The binder covers a patch of its target where a strand lies beside a loop and the start of a helix, presenting leucines and prolines with charged residues at the rim. The target is 2-amino-4-hydroxy-6-hydroxymethyldihydropteridine pyrophosphokinase from a Verrucomicrobiota bacterium.

Target sequence: MRCGIGLGSNIENRLAHLRMGCKKTHLLNETGPPIRASSIYETAPVDCQPGTMPYLNAVLEINFRGPPLALLDRLLEIEKAMGRPSERPRNSSRIIDLDVLYAGNLVLNNPEIIIPHPRINRRRFVLTPLAEISPDLVLPGQMRSVRSILESLEDPEQVTRLDVPLFDRE

Starting minibinder, 69 residues: MSDEYDLRMTFAGQTLVVKQPGKPSPEQEAALAKVIVLADDDRALSDEEIAEIERVLRALGFNATITRN

Here is the predicted structure of the unmutated complex.
Amino acid sequence: MRCGIGLGSNIENRLAHLRMGCKKTHLLNETGPPIRASSIYETAPVDCQPGTMPYLNAVLEINFRGPPLALLDRLLEIEKAMGRPSERPRNSSRIIDLDVLYAGNLVLNNPEIIIPHPRINRRRFVLTPLAEISPDLVLPGQMRSVRSILESLEDPEQVTRLDVPLFDRE
Amino acid sequence: MSDEYDLRMTFAGQTLVVKQPGKPSPEQEAALAKVIVLADDDRALSDEEIAEIERVLRALGFNATITRN
Repeated sequence: MRCGIGLGSNIENRLAHLRMGCKKTHLLNETGPPIRASSIYETAPVDCQPGTMPYLNAVLEINFRGPPLALLDRLLEIEKAMGRPSERPRNSSRIIDLDVLYAGNLVLNNPEIIIPHPRINRRRFVLTPLAEISPDLVLPGQMRSVRSILESLEDPEQVTRLDVPLFDRE
Repeated sequence: MSDEYDLRMTFAGQTLVVKQPGKPSPEQEAALAKVIVLADDDRALSDEEIAEIERVLRALGFNATITRN
């Protein structure tokens, strides 16, 4: 099945963390249509608290044929392997956030995860990169495409595309 | 209490529903992986194939059905 994965980072070297998360997540890809990777987007924080870093976000679409909880477990392993910020105590926030956005036509309700992700249609920082790679996608339970939902979205967040690739070739 | 695991897939005009109270066991996950791969092939199943899939999943403890849309 075609699975959409949301990537986010707001701690330390955000770009390097996002690219490493993308590289590790890409290795989960199985036989099927080519992967799709969005540009990198920056979301300005809504509040003005000092020291808050804006998120960098991207979306990666891969082929995965396992059960949805197995996909979640693989993403949690990647987050754990990438660890915490180097100068933070144990139990600090993760340096990369990896979320299952959707998994083919599958709908899952479970205490550990809800698929499709319940907040996709309310978040410009998810819809913007997703519309770049899959504008005509209609998720289970939706009547409108990702592009159509994004165009009507009332989310106040400002999302800016960066001119740097998600996959680092250098 | 509601089922804590509630999975649905639509394929080839058919809908698979798999429910149970708790998290699937490793044996249940392995059986479910095979059924997900079959559903991903997006072909119509015969009545005999549906009955066999339902029997296998139910024997593992799932509340499982495949219905034609």

The binder's first strand pairs with target Val107 and Asn109, while its first helix lies over target Met1, Arg65 and Pro67. All structures here are predicted, and each outcome is computed from their interfaces rather than measured. Every variant carries binder mutations and is compared with the working design, the best so far.

Q: What comes of mutating glutamate 4 to phenylalanine, tyrosine 5 to leucine and aspartate 6 to asparagine in the first strand?

A: The variant ranks far lower. Phe4 reaches beyond target Pro111 to Asn110 and Glu112, but where Tyr5 rests on target Leu69 and Leu108, Leu5 only grazes Leu108. Losing the tyrosine ring may be the main cost, though that mutation is not isolated.

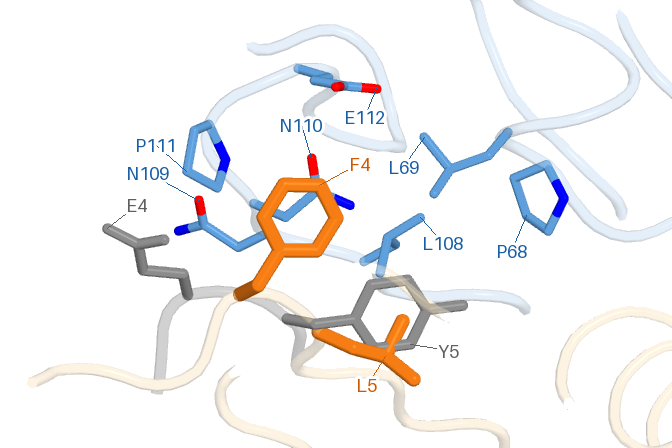
Glutamate 4 to phenylalanine and tyrosine 5 to leucine near target Leu69, Leu108 and Pro111, with old side chains gray, new ones orange and target residues blue. Dashes in these pictures mark polar contacts in a single prediction; a bond that most other predictions lack is treated as absent in the text.

Q: How does glutamate 4 to leucine fare with aspartate 6 to glutamate?

A: The pair is computed to be unfavorable. Glu6 keeps the backbone hydrogen bond to target Asn109, but Leu4 has less contact with target Pro111, and binder Leu7 leaves target Pro68.

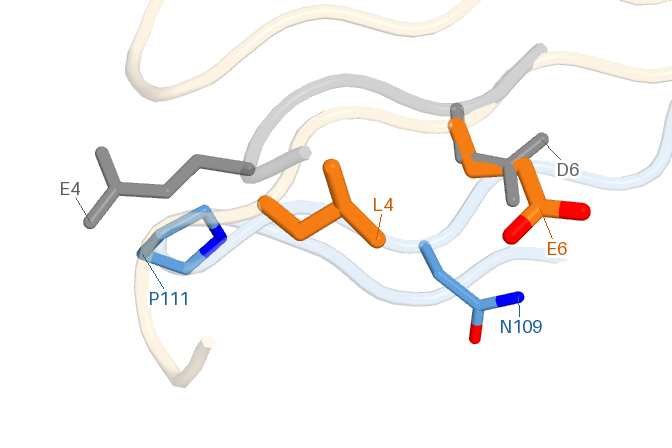
Glutamate 4 to leucine and aspartate 6 to glutamate, with target Asn109 and Pro111.

Q: What does leucine 32 to glutamate do in the first helix?

A: It is predicted to destabilize the complex greatly. Leu32 has no consistent target contact, yet the variant cannot be placed reliably. A charge here may disturb the binder's own hydrophobic packing.

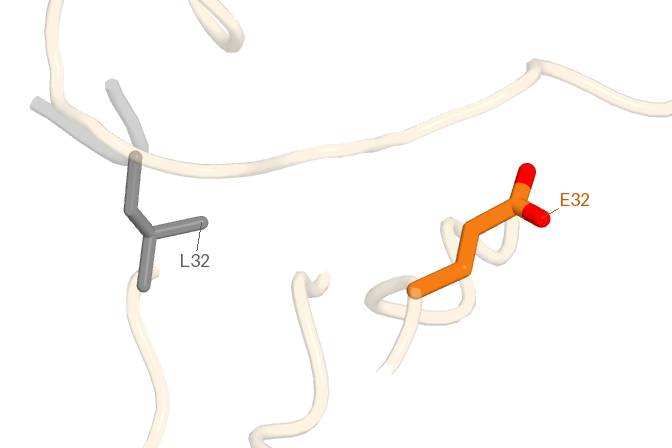
Leucine 32 to glutamate, overlaid on the working design's pose, with no target residue near enough to draw.

Q: What about leucine 7 to isoleucine in the strand?

A: The calculation strongly disfavors it. Leu7 sits against target Pro68 and Leu106, whereas Ile7 leaves the binding mode uncertain. Isoleucine is just as large but branches nearer the backbone, so shape probably matters.

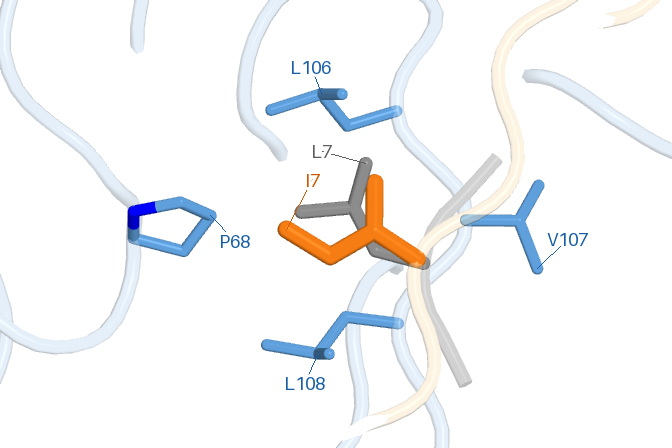
Leucine 7 to isoleucine, with target Pro68, Leu106 and Leu108.

Q: How does alanine 33 to leucine fare in the helix?

A: It ranks lower. Contact shifts from target Pro67 to Arg65 and Gly66, suggesting that the larger side chain cannot fit where alanine does.

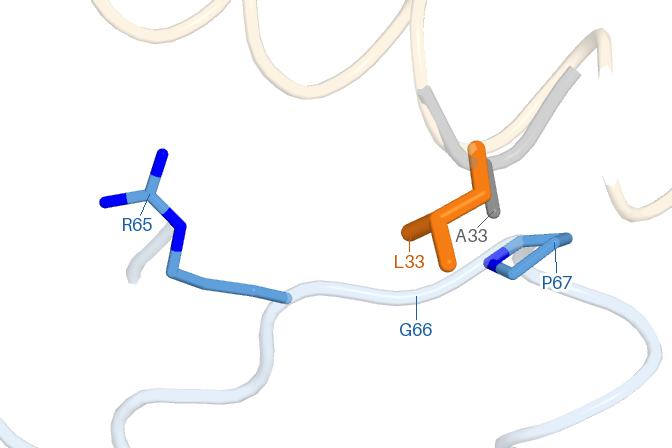
Alanine 33 to leucine, with target Arg65, Gly66 and Pro67.

Q: What follows from methionine 9 to histidine and glutamate 29 to proline?

A: They are predicted to impair binding severely. Met9 ordinarily touches target Leu106, and Glu29 target Pro67, but the variant has no dependable placement. A polar ring against leucine or a proline in the helix could be responsible.

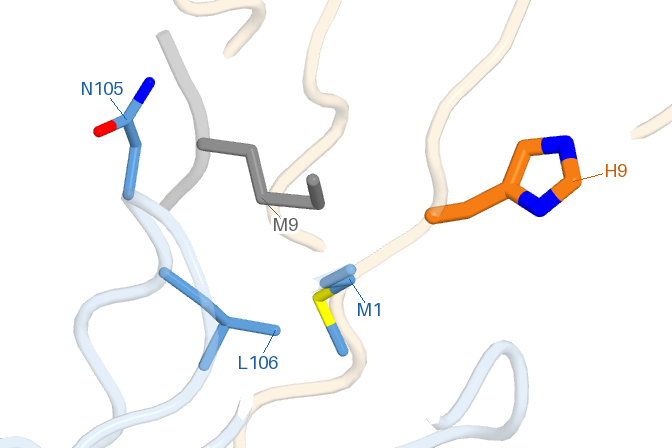
Methionine 9 to histidine, overlaid on the working design's pose, with target Met1, Asn105 and Leu106.

Q: What does proline 24 to aspartate do in a binder loop?

A: It is computed to be highly unfavorable. The faint contact of Pro24 with target Leu69 disappears, and neighboring Lys23 also comes off Leu69. Proline's rigidity may hold this loop in position.

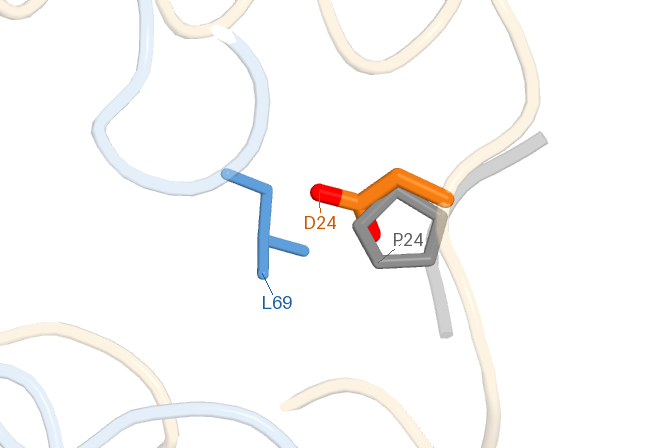
Proline 24 to aspartate, with target Leu69.

Q: How does aspartate 6 to glutamate combine with glutamate 29 to methionine?

A: This variant ranks far lower. Position 6 keeps its backbone bond, and Met29 adds target Leu69 to its Pro67 contact. However, binder Tyr5 loses Leu69 and Leu7 loses target Pro68, so methionine may be displacing more useful packing.

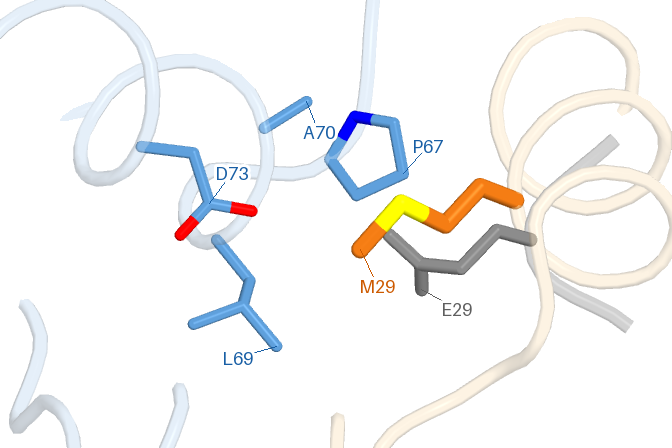
Glutamate 29 to methionine, with target Pro67, Leu69 and Asp73.

Q: What about threonine 10 to proline in the strand?

A: It is predicted to stabilize the complex and joins the working design. A backbone hydrogen bond to target Asn105 gives way to packing against that residue. The ring may also fix the backbone in a suitable shape.

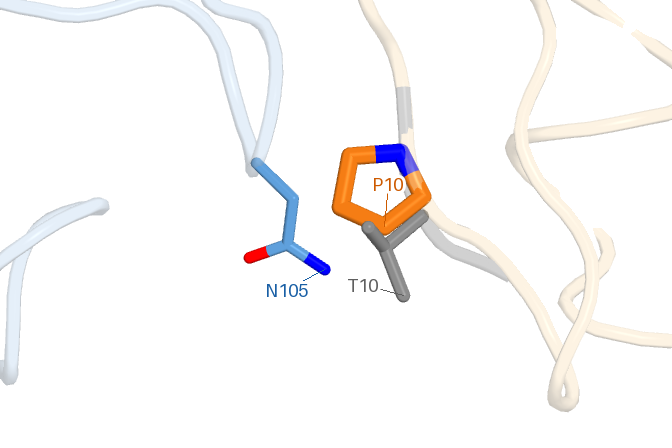
Threonine 10 to proline, with target Asn105.

Q: What comes of leucine 7 to isoleucine, lysine 23 to glutamine and valine 37 to isoleucine?

A: The set is strongly disfavored by the calculation. No reliable arrangement replaces the one in which Leu7 meets target Pro68 and Leu106, Lys23 pairs with target Glu112, and Val37 touches target Arg65. Ile7 may suffice to explain this, given its earlier result alone.

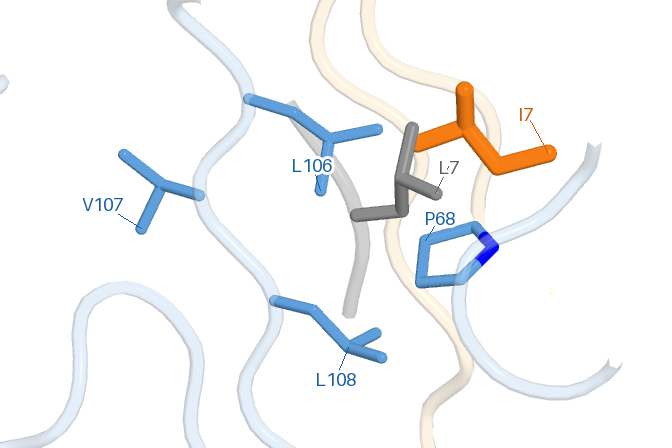
Leucine 7 to isoleucine, overlaid on the working design's pose, with target Pro68 and Leu106.

Q: How do arginine 8 to methionine and aspartate 40 to glutamate fare?

A: They are predicted to impair binding. Met8 keeps the backbone bond to target Val107 and adds packing there. In the helix, Glu40 still holds target Met1 but lacks the salt bridge from Asp40 to target Arg65, a possible cost.

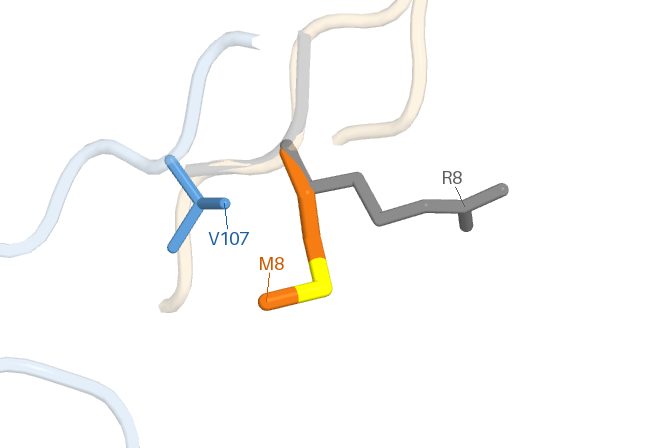
Arginine 8 to methionine, with target Val107.

Q: What follows from aspartate 3 to methionine, proline 10 to histidine and aspartate 41 to tryptophan?

A: The variant ranks far lower. Beforehand, Asp3 brushes target Pro111, Pro10 rests on target Asn105, and Asp41 forms a salt bridge with target Arg65. Afterward, the binder's position is too uncertain to show which change matters.

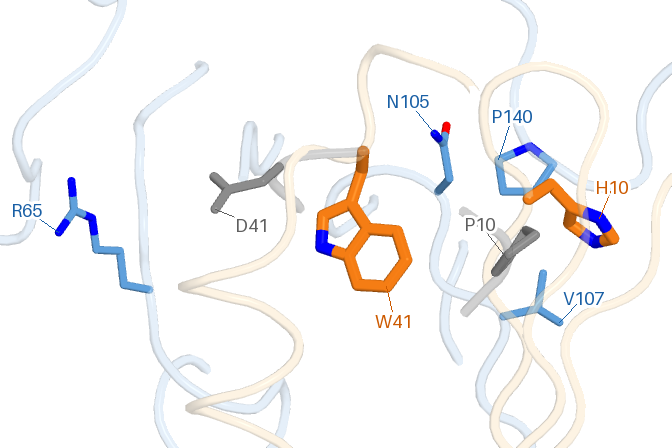
Proline 10 to histidine and aspartate 41 to tryptophan, with target Arg65 and Asn105.

Q: What comes of aspartate 6 to glutamate, lysine 23 to arginine and aspartate 40 to glutamate?

A: The calculation favors the set, and all three are carried forward. Arg23 retains target Leu69 and Glu112 and adds a salt bridge to Asp73, while positions 6 and 40 keep their contacts. Binder Leu7, Arg8 and Ile36 gain packing on target Leu108, Val107 and Leu106, respectively. Arginine's broad charged group plausibly helps by spanning both acids, but it is not tested alone.

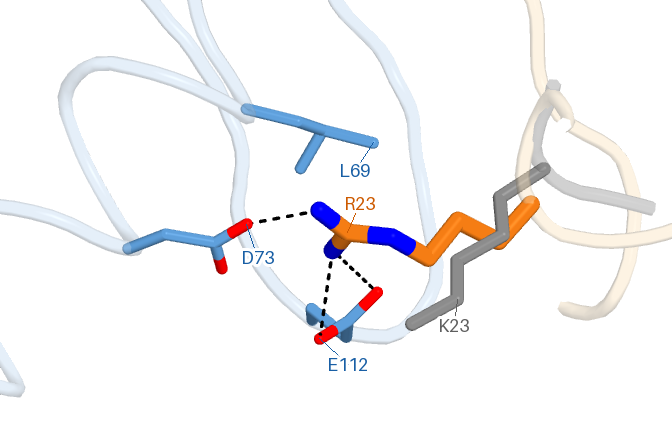
Lysine 23 to arginine, with target Leu69, Asp73 and Glu112.

Q: How do glutamate 4 to lysine, leucine 7 to methionine and methionine 9 to alanine fare?

A: They rank about level with the working design and are not kept. Lys4 settles more closely on target Pro111, while Met7 and Ala9 only skim target Leu106. The thinner packing does not readily explain an unchanged result.

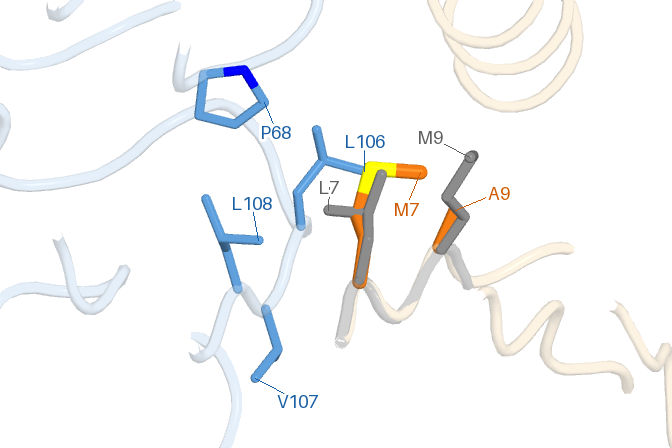
Leucine 7 to methionine and methionine 9 to alanine, with target Pro68, Leu106 and Leu108.

Q: What does arginine 8 to glutamine do?

A: It is computed to be roughly neutral, so Arg8 stays. Both residues lie against target Val107 and bond to its backbone, which requires no charge.

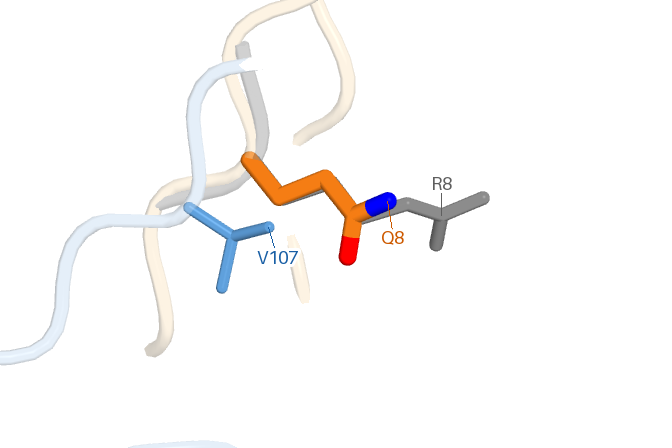
Arginine 8 to glutamine, with target Val107.

Q: What about leucine 7 to histidine with arginine 8 to valine?

A: The pair is predicted to destabilize the complex greatly. These positions normally cover target Pro68 and Leu106 through Leu108, but the variant finds no convincing placement. Polar histidine probably suits that hydrophobic surface poorly, though valine may contribute.

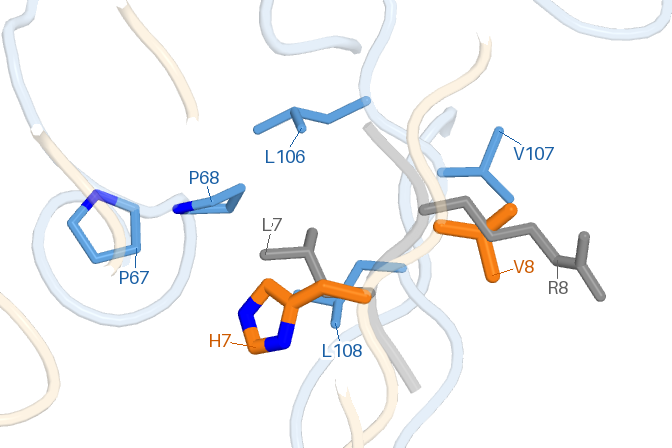
Leucine 7 to histidine and arginine 8 to valine, with target Pro68, Leu106 and Val107.

Q: How does methionine 9 to isoleucine combine with alanine 39 to serine?

A: They are predicted to improve binding, and both enter the working design. Ile9 keeps the contact with target Leu106, and helix position 39 still has no lasting partner on the target. Binder Glu4 gains packing on target Pro111 as Ala33 loses target Pro67. Isoleucine's preference for strands may help, but the contacts do not settle the cause.

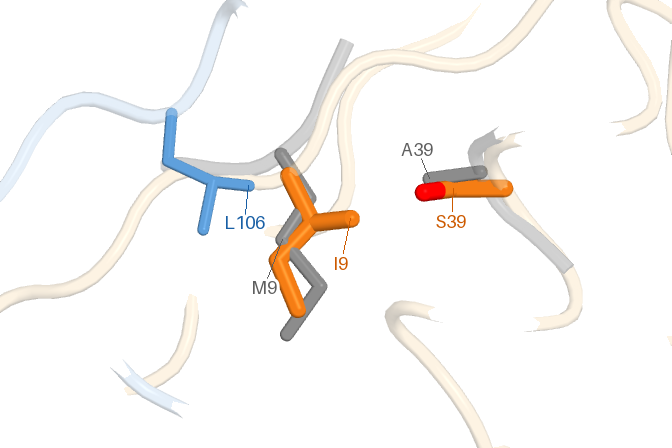
Methionine 9 to isoleucine and alanine 39 to serine, with target Leu106.

Q: With Ile9 next door, what does arginine 8 to glutamine do?

A: The ranking is again about unchanged, and Arg8 remains. Gln8 preserves both the backbone bond and the packing with target Val107.

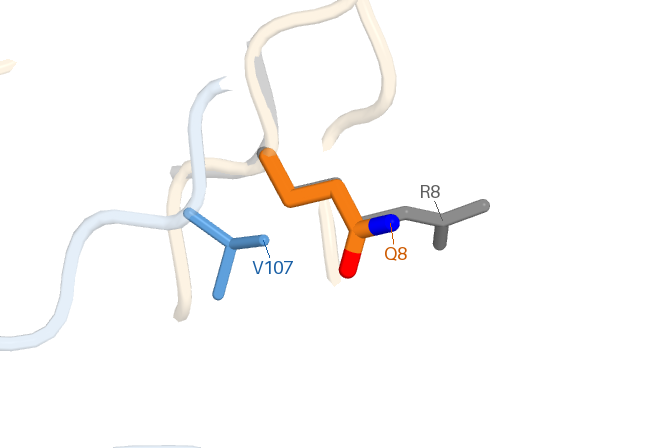
Arginine 8 to glutamine, beside target Val107.

Q: How does leucine 32 to glutamate fare in this working design?

A: It is computed to be highly unfavorable. Leu32 now rests on target Pro67, and glutamate again leaves the binding mode unresolved. Because this happens with or without that contact, leucine may chiefly support the binder's fold.

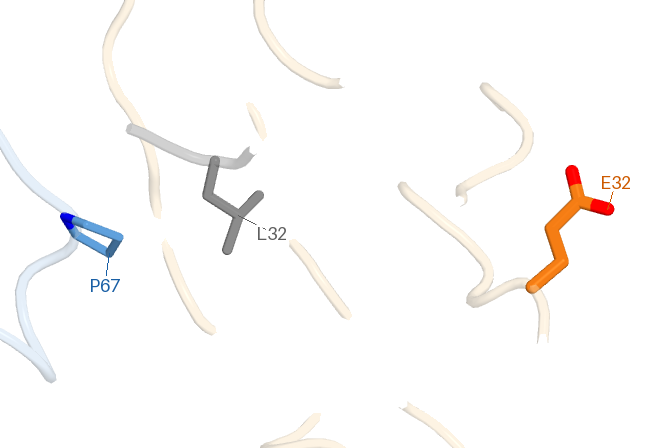
Leucine 32 to glutamate, overlaid on the working design's pose, with target Pro67.

The best design overall carries Glu6, Ile9, Pro10, Arg23, Ser39 and Glu40. It ranks far higher than the start, and its interface is predicted with confidence.

Final sequence: MSDEYELRIPFAGQTLVVKQPGRPSPEQEAALAKVIVLSEDDRALSDEEIAEIERVLRALGFNATITRN

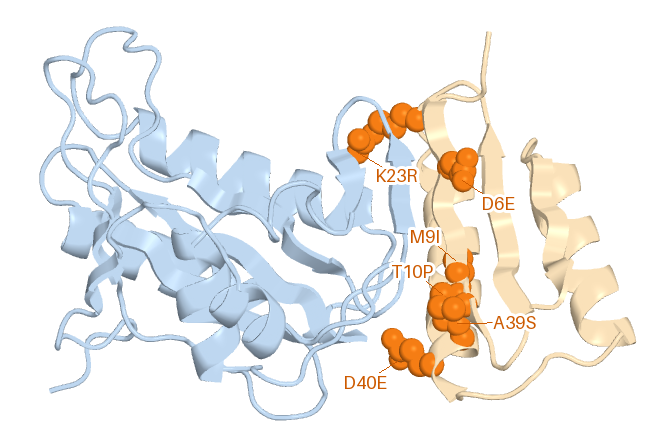
The final complex, with the target pale blue, the binder pale orange and side chains that differ from the start as orange spheres.

Against this target, the predictions favor a strand whose positions 6 and 8 pair by backbone with target Asn109 and Val107, with arginine or glutamine equally acceptable at 8. Around that pairing, they favor aromatic Tyr5, Leu7 and hydrophobic Ile9 over the target's leucines, and Pro10 against target Asn105. In the loop, the favored design has positively charged Arg23 bridging target Asp73 and Glu112, followed by rigid Pro24. Its helix sets hydrophobic Leu32 and Ile36 on target Pro67, keeps position 33 small, and hydrogen-bonds an acidic side chain at 40 to the backbone of target Met1.

The predictions disfavor isoleucine at 7, glutamate at 32, aspartate at 24, and combinations that draw Tyr5 away from target Leu69, even when they add contacts elsewhere.